Biochemist: The target is an adhesin from Pseudomonas: MTKTTPTTTTAENDKLAESRGHIKVEFGQDSPVTLNSVHLGPLPEGAGIMRGSKLENVKSKDFIQLTYPRNPMIGSPQNYTYPNDFENMVAEWTYYKDEKYHTAKSGNLKITIETLGETAKGEYSFKTENDIEISGNFDLRPRTLS

The starting antibody Fv, numbered sequentially along each chain, is: VH: EVQLQQSGPVLVKPGASVKISCKASGYTSIFDYFHWVRQSNGKSLEWIGRIWAEIGKTSYKHNFKDKASLTVDKSSSTAYMELHSLTSEDSAVYYCARNYFDYWGQGTTLTVSS VL: QAVVTQESALTTSPGETVTLTCRSSTGAITTSNYVNWVQEKPDHLFTGLIAGTSNRFPGVPARFSGSLIGDKAALTITGAQTEDEAIYFCALVYKRLTVFGGGTKLTVL

Structure prediction before any mutation:
């Protein structure tokens, strides 16, 4: 049996799994925002995508999208540099706010994964293509603890 | 089941612009990229670019930046590619594909003829 | 600029195992790379086979497998069938752009 976590089925592979926890966003000089509608989705070869948005009671389209590279080490903190460790991935680090996207030019990720595809905890920072600083932390866990 | 339905074949004169559509049906997710690829005589494929459907962010191969414009109409689940300043060298079959190239449209034949 | 190279043509027979390769001018293809394999059958019928080096799409026959061999990505057909006669493309993501190989025409005699 293969040990690959990502599947490529259209329905399963393209759907972000609902998680619990948060992603915190510090955007430039704005007050920090904590996003509690969070999702963790598999990407091919054990990579992952992390999404955070506001709760549905506000008609906001704002979100943050972060990723982590394939084949991460499990159970210990790992440090990655964006884009160098991410250049072979299509998915981009982006903060979408007020119908404008703020795409990462460079950044850093510190991440600990205890269960691949189910948990991710750490901190991130990036500078956008327009030189805006974005940073924060995250803690994503399954809705049902495994 | 995902299907990608493209608009029909196009015959135009040099210098024209054309807009090709790609309508997605079936399941879609918030992580959807639509790719555009052309196949010229021979067998080679050229990646033109992609659009992140959720937010409309585009990325292009450098030589197509001024040739192609990608858009999406989210309400109709339709991706569009407009091709500008056409020459006979742009005659090809143009495809849309999603994400990891799992599903492809049927192709749109573009003929640019004087 | 990245150039992705494939065999132009290969011939096999029903029941044989055949391996198609995909090489990058930018260096070795490793587990950090995203490589997709696509099949083109007559009348421009394109179907995805493999994502992310080794992950088969649902409905793709188990005889198709993806792997890394040395510095290259590989598509192996174990027990080739006559309907496998097609053109096979690999696609490599490099600096967030997709680069297609030239395609391998597989003939099954």
């Amino acid at each position: 049996m293969t040990k690959t976590t990502p599947t490529t089925t259209t329905a399963e592979n393209d759907k972000l799994a609902e998680s619990r926890g948060h992603i915190k966003v510090e955007f430039g000089q704005d007050s920090p925002v904590t996003l509690n509608s969070v999702h963790l989705g598999p990407l091919p070869e054990g990579a992952g995508i992390m999404r955070g948005s506001k709760l549905e009671n506000v008609k906001s389209k704002d979100f943050i999208q972060l990723t982590y590279p394939r084949n991460p080490m499990i159970g210990s903190p790992q440090n990655y540099t964006y884009p160098n460790d991410f250049e072979n991935m299509v998915a981009e680090w982006t903060y979408y706010k007020d119908e404008k996207y703020h795409t990462a030019k460079s950044g850093n990720l510190k991440i600990t994964i205890e269960t691949l595809g189910e948990t991710a905890k750490g901190e991130y920072s990036f500078k956008t293509e327009n030189d805006i600083e974005i940073s924060g932390n995250f803690d994503l866990r399954p809705r049902t603890l495994s | 089941e995902v299907q990608l339905q493209q608009s029909g074949p196009v015959l135009v004169k040099p210098g024209a612009s054309v807009k090709i559509s790609c309508k997605a049906s079936g399941y879609t997710s918030i992580f959807d990229y639509f790719h555009w690829v052309r196949q010229s005589n021979g067998k080679s494929l050229e990646w033109i670019g992609r659009i992140w459907a959720e937010i409309g962010k585009t990325s292009y191969k450098h030589n197509f930046k001024d040739k192609a414009s990608l858009t999406v109409d989210k309400s109709s689940s339709t991706a569009y590619m407009e091709l500008h300043s056409l020459t006979s060298e742009d005659s090809a079959v143009y495809y849309c594909a999603r994400n990891y190239f799992d599903y492809w449209g049927q192709g749109t034949t573009l003929t640019v003829s004087s | 600029q990245a150039v992705v190279t494939q065999e132009s043509a290969l011939t096999t027979s029903p029941g044989e195992t055949v391996t198609l390769t995909c090489r990058s001018s930018t260096g070795a293809i490793t587990t950090s790379n995203y490589v997709n394999w696509v099949q083109e059958k007559p009348d421009h019928l394109f179907t995805g086979l493999i994502a992310g080096t080794s992950n088969r799409f649902p409905g793709v026959p188990a005889r198709f497998s993806g792997s890394l061999i040395g510095d290259k990505a590989a598509l192996t057909i174990t027990g080739a069938q006559t309907e496998d006669e097609a053109i096979y493309f690999c696609a490599l993501v490099y600096k967030r752009l997709t680069v297609f190989g030239g395609g391998t025409k597989l003939t099954v005699l």

Structural biologist: All structures and effects of sequence changes here are inferred from computational predictions, not measured.

Biochemist: With H: marking the heavy chain and L: the light, what do H:R50N and H:E54W do?

Structural biologist: The mutant ranks lower, so the starting design remains the baseline. Tryptophan keeps H:Glu54's contact with target Phe63 but loses its salt bridge to Arg51, while the shorter H:Asn50 hardly reaches target Val90. Either loss could matter.

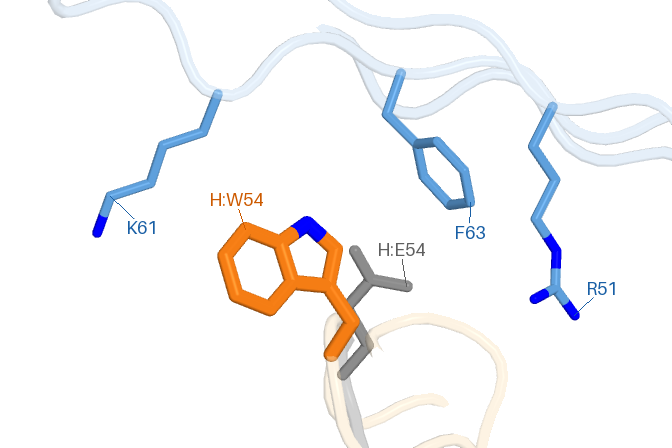
H:E54W beside target Arg51 and Phe63, with the old side chain gray, the new one orange and target residues blue. Only one of the repeated predictions is pictured each time, with dashes for its possible hydrogen bonds; the text counts only contacts that most of the models share.

Biochemist: What about H:Y33W with H:K57Y?

Structural biologist: The modelled interaction gets much weaker. In the baseline, H:Tyr33 touches target Val90, and H:Lys57 pairs with target Glu92 while lying against Tyr101 and Thr103. Tyrosine cannot supply that charge, but the mutant cannot be placed reliably, so its contacts are unknown.

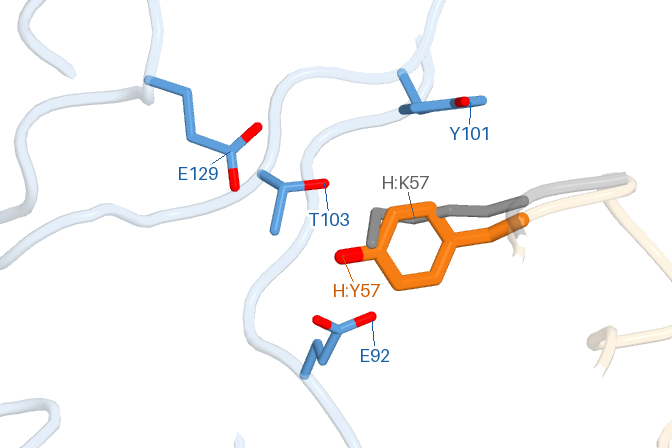
H:K57Y overlaid on the baseline pose, near target Glu92, Tyr101 and Thr103.

Biochemist: And H:E54W with H:R98S?

Structural biologist: That ranks lower. Salt bridges from H:Glu54 to target Arg51 and from H:Arg98 to target Asp14 disappear, and the binder shifts. The lost charge pairing probably hurts, though the replacements cannot be separated.

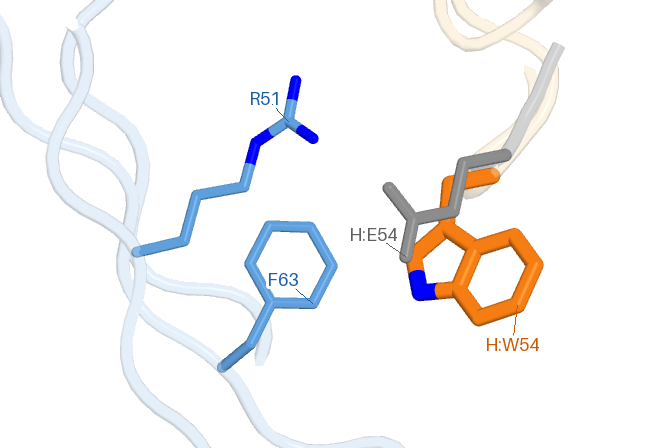
H:E54W with target Arg51 and Phe63.

Biochemist: How do H:Y100F and L:S32N fare?

Structural biologist: This mutant ranks higher and becomes the baseline. Both old residues only grazed the target. In a shifted pose, H:Phe100 rests against target Pro44, a suitable nonpolar partner, and L:Asn32 makes a backbone hydrogen bond with target Asn88. Either may contribute.

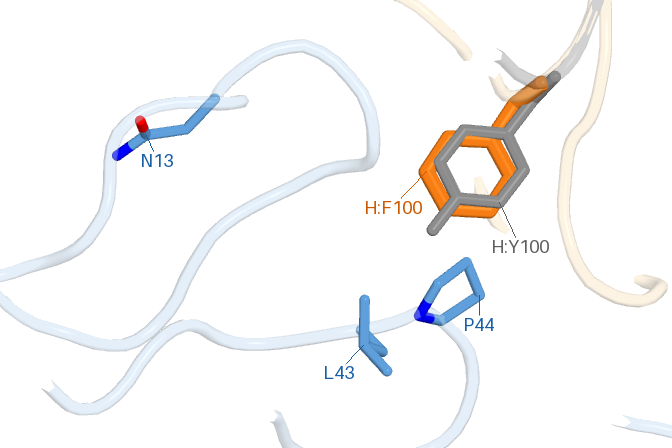
H:Y100F near target Asn13, Leu43 and Pro44.

Biochemist: What happens with H:F31Y, H:A53V and L:Y34A?

Structural biologist: The modelled interaction gets stronger, and all three carry forward. H:Tyr31 keeps target Leu43 and trades Ile49 for Asp14, while H:Val53 makes no lasting contact. L:Ala34 retains target Arg70 but gives up Pro44, Asn88 and Met89. Removing that ring may let the binder resettle, with H:Tyr33 reaching target Ala91 and H:Phe100 target Glu45, but no replacement is isolated.

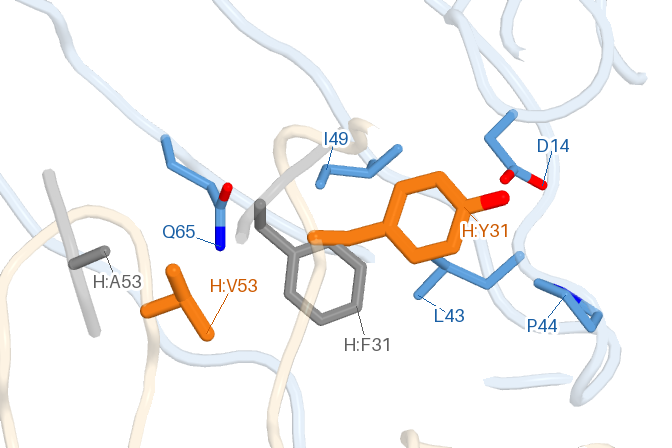
H:F31Y and H:A53V, with target Asp14, Leu43 and Ile49.

Biochemist: And H:I55Y with H:K57R?

Structural biologist: It ranks far lower. H:Tyr55 keeps the aromatic neighbours and adds a hydrogen bond to target Arg51, while H:Arg57 pairs with target Glu129 as well as Glu92. However, the pose moves and H:Glu54 loses its salt bridge to target Arg51. The larger side chains may spoil the fit despite their added bonds.

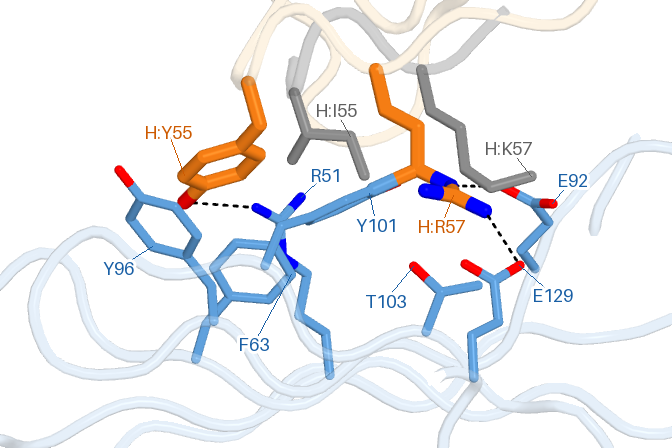
H:I55Y and H:K57R among target Arg51, Phe63, Glu92, Tyr101 and Glu129.

Biochemist: What of H:Y103F, L:A51I and L:K95D?

Structural biologist: The predicted interaction is much weaker. H:Phe103 loses the contact with target Pro6, L:Asp95 loses the backbone hydrogen bond to target Glu87, and L:Ile51 presses against target Pro44 as the pose shifts. Repulsion from that glutamate or crowding at Pro44 could be responsible.

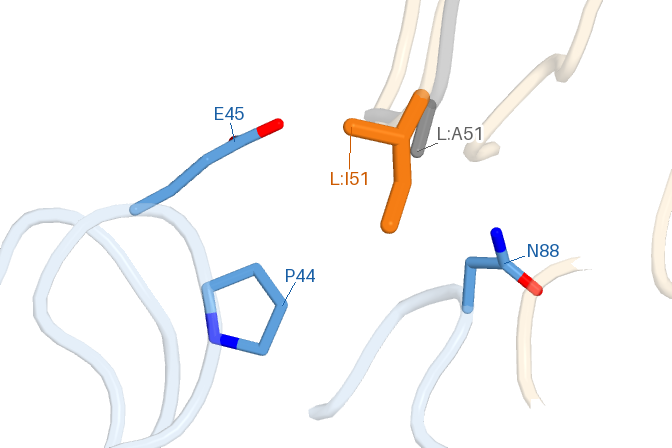
L:A51I near target Pro44 and Glu45, with the old binder overlaid on the new pose.

Biochemist: How about H:Y31F with L:V93I?

Structural biologist: The ranking is about level, and the baseline stays. H:Phe31 adds contacts with target Leu16 and Ile49, and L:Ile93 reaches target Val90. This extra hydrophobic contact brings no evident benefit.

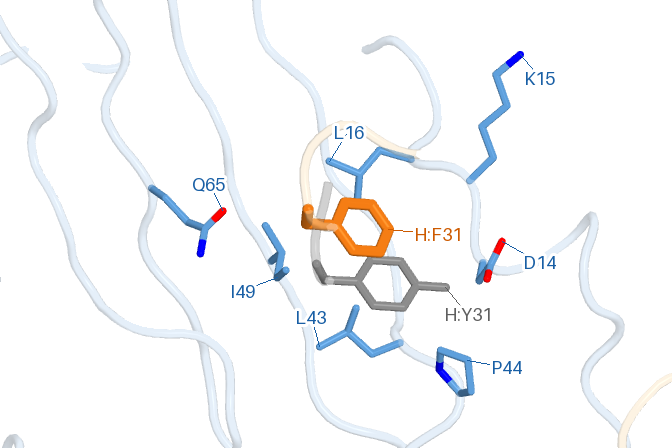
H:Y31F among target Asp14, Leu16, Leu43 and Ile49.

Biochemist: And H:S29R with H:F34I?

Structural biologist: The modelled interaction strengthens, making this the baseline. Where serine simply touched target Asp14, H:Arg29 forms a salt bridge, and H:Ile30 gains a backbone hydrogen bond with target Arg51. H:Ile34 has no stable target contact but might influence the loop's shape, so the credit is uncertain.

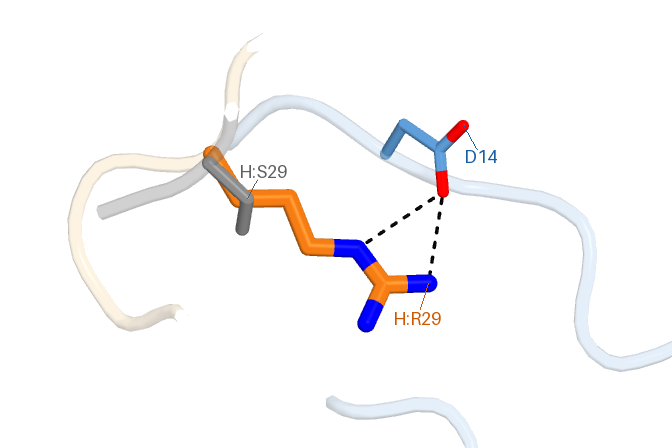
H:S29R beside target Asp14.

Biochemist: What does H:R29S do alongside L:T98I?

Structural biologist: It ranks about the same and is not kept. The bridge to target Asp14 goes, while L:Ile98 just brushes target Val90 and L:Val93 gains contact there. Either the bridge matters little or those gains compensate.

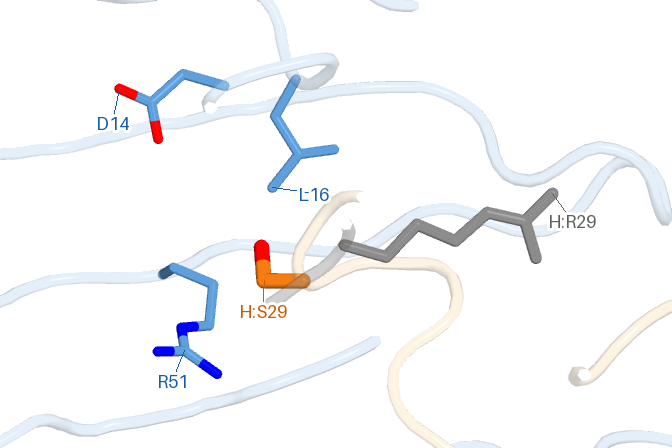
H:R29S with target Asp14, Leu16 and Arg51.

Biochemist: What about L:N33D and L:R96H?

Structural biologist: The modelled interaction weakens. L:Asp33 adds a hydrogen bond to target Asn88. L:His96 keeps the backbone bond to target Glu87 and gains one to Met89, but loses arginine's contacts with Tyr82, Ala91 and Glu92. Arginine's reach and charge plausibly suit that site better.

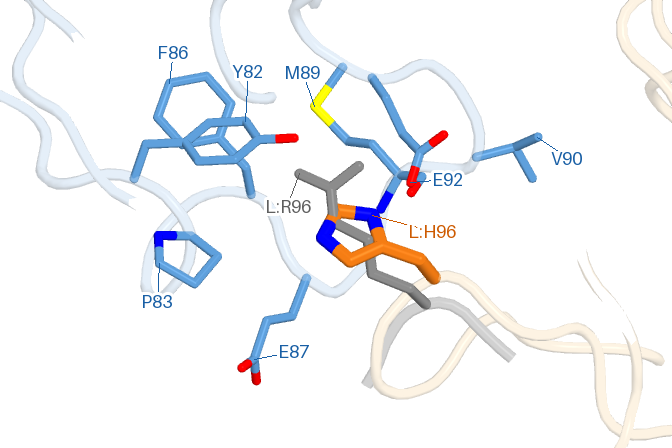
L:R96H among target Tyr82, Glu87, Met89 and Glu92.

Biochemist: And H:R29S with H:F100Y?

Structural biologist: The ranking hardly moves, so the baseline holds. H:Tyr100 exchanges contact with target Leu43 for a hydrogen bond to Glu45. H:Ser29 again gives up the bridge to target Asp14 without an apparent net cost.

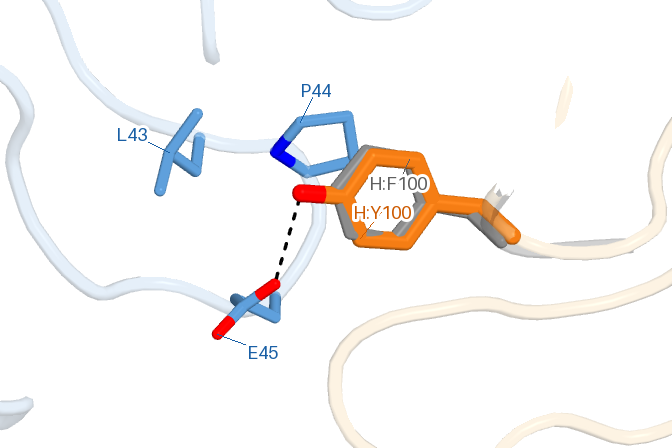
H:F100Y beside target Leu43, Pro44 and Glu45.

Biochemist: Suppose H:R29S and H:F100Y come with H:F101L?

Structural biologist: That also ranks level and is set aside. H:Tyr100 covers target Leu43, Pro44 and Glu45 as phenylalanine does, and neither H:Ser29 nor H:Leu101 holds a contact. H:Arg29 looks increasingly dispensable.

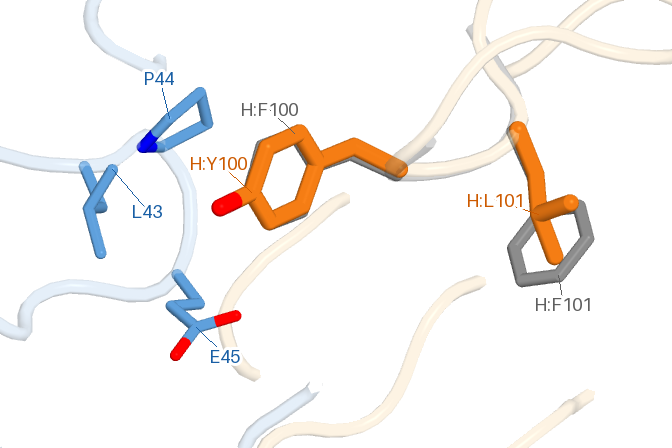
H:F100Y and H:F101L, with target Leu43, Pro44 and Glu45.

Biochemist: How do H:Y31T, L:F57W and L:R96E fare?

Structural biologist: The mutant ranks far lower. H:Thr31 largely loses the ring's contacts with target Leu16, Leu43 and Ile49. L:Glu96 loses arginine's hydrogen bonds and puts a negative charge near target Glu92, while L:Trp57 only skims target Thr7. The pose shifts, and I suspect the first two replacements.

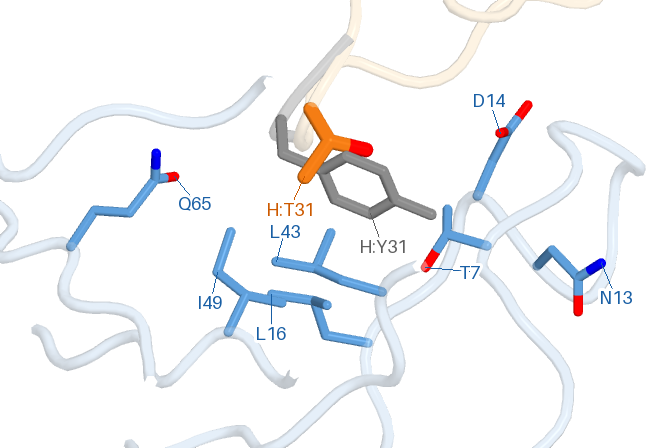
H:Y31T near target Leu16, Leu43 and Ile49.

Biochemist: And H:F100Y, H:F101L and L:F57L?

Structural biologist: The predicted interaction is essentially unchanged, and the baseline stays. H:Tyr100 trades target Leu43 for a hydrogen bond to Glu45. Neither leucine steadily touches the target, and neither did the phenylalanines they replace.

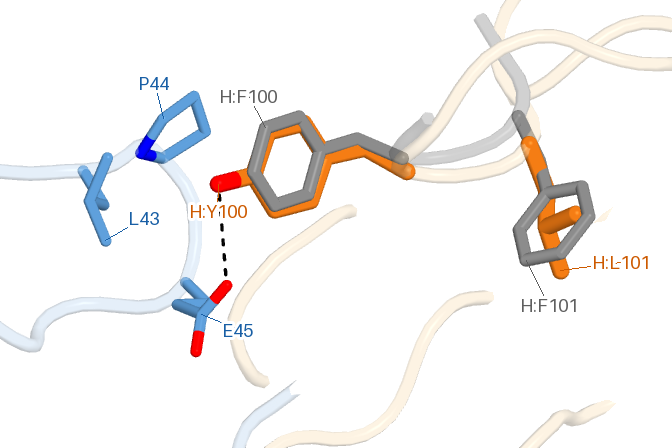
H:F100Y and H:F101L shown with target Leu43, Pro44 and Glu45.

Biochemist: Which design is best overall?

Structural biologist: The one carrying H:S29R, H:F31Y, H:F34I, H:A53V, H:Y100F, L:S32N and L:Y34A. It ranks far above the start, with a confidently predicted interface. Its sequence is: VH: EVQLQQSGPVLVKPGASVKISCKASGYTRIYDYIHWVRQSNGKSLEWIGRIWVEIGKTSYKHNFKDKASLTVDKSSSTAYMELHSLTSEDSAVYYCARNFFDYWGQGTTLTVSS VL: QAVVTQESALTTSPGETVTLTCRSSTGAITTNNAVNWVQEKPDHLFTGLIAGTSNRFPGVPARFSGSLIGDKAALTITGAQTEDEAIYFCALVYKRLTVFGGGTKLTVL

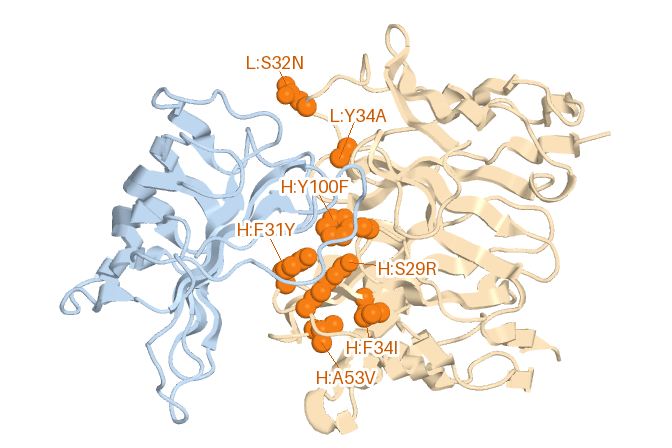
The final complex, with the target pale blue, the binder pale orange and side chains that differ from the start as orange spheres.

Biochemist: So what does this target want from a binder?

Structural biologist: The predictions favor complementary charges: H:Glu54 for target Arg51, H:Lys57 for target Glu92, H:Arg98 for target Asp14, and L:Arg96 by target Tyr82 and Glu92. They favor an aromatic ring at H:31 against target Leu16, Leu43 and Ile49, and another at H:100 against target Pro44. In the later designs, phenylalanine or tyrosine serves at both.

H:Trp52 and H:Ile55 cover the strands around target Phe63, while light-chain loops make backbone hydrogen bonds with target Arg70, Glu87 and Asn88. A small L:Ala34 is accommodated, and H:Arg29 appears optional.

Because the replacements come in groups, individual blame is tentative. Still, the predictions argue against removing the charges at H:54, H:57, H:98 and L:96, shrinking H:31, enlarging H:55 and H:57 together, or placing acidic side chains near target Glu87 and Glu92.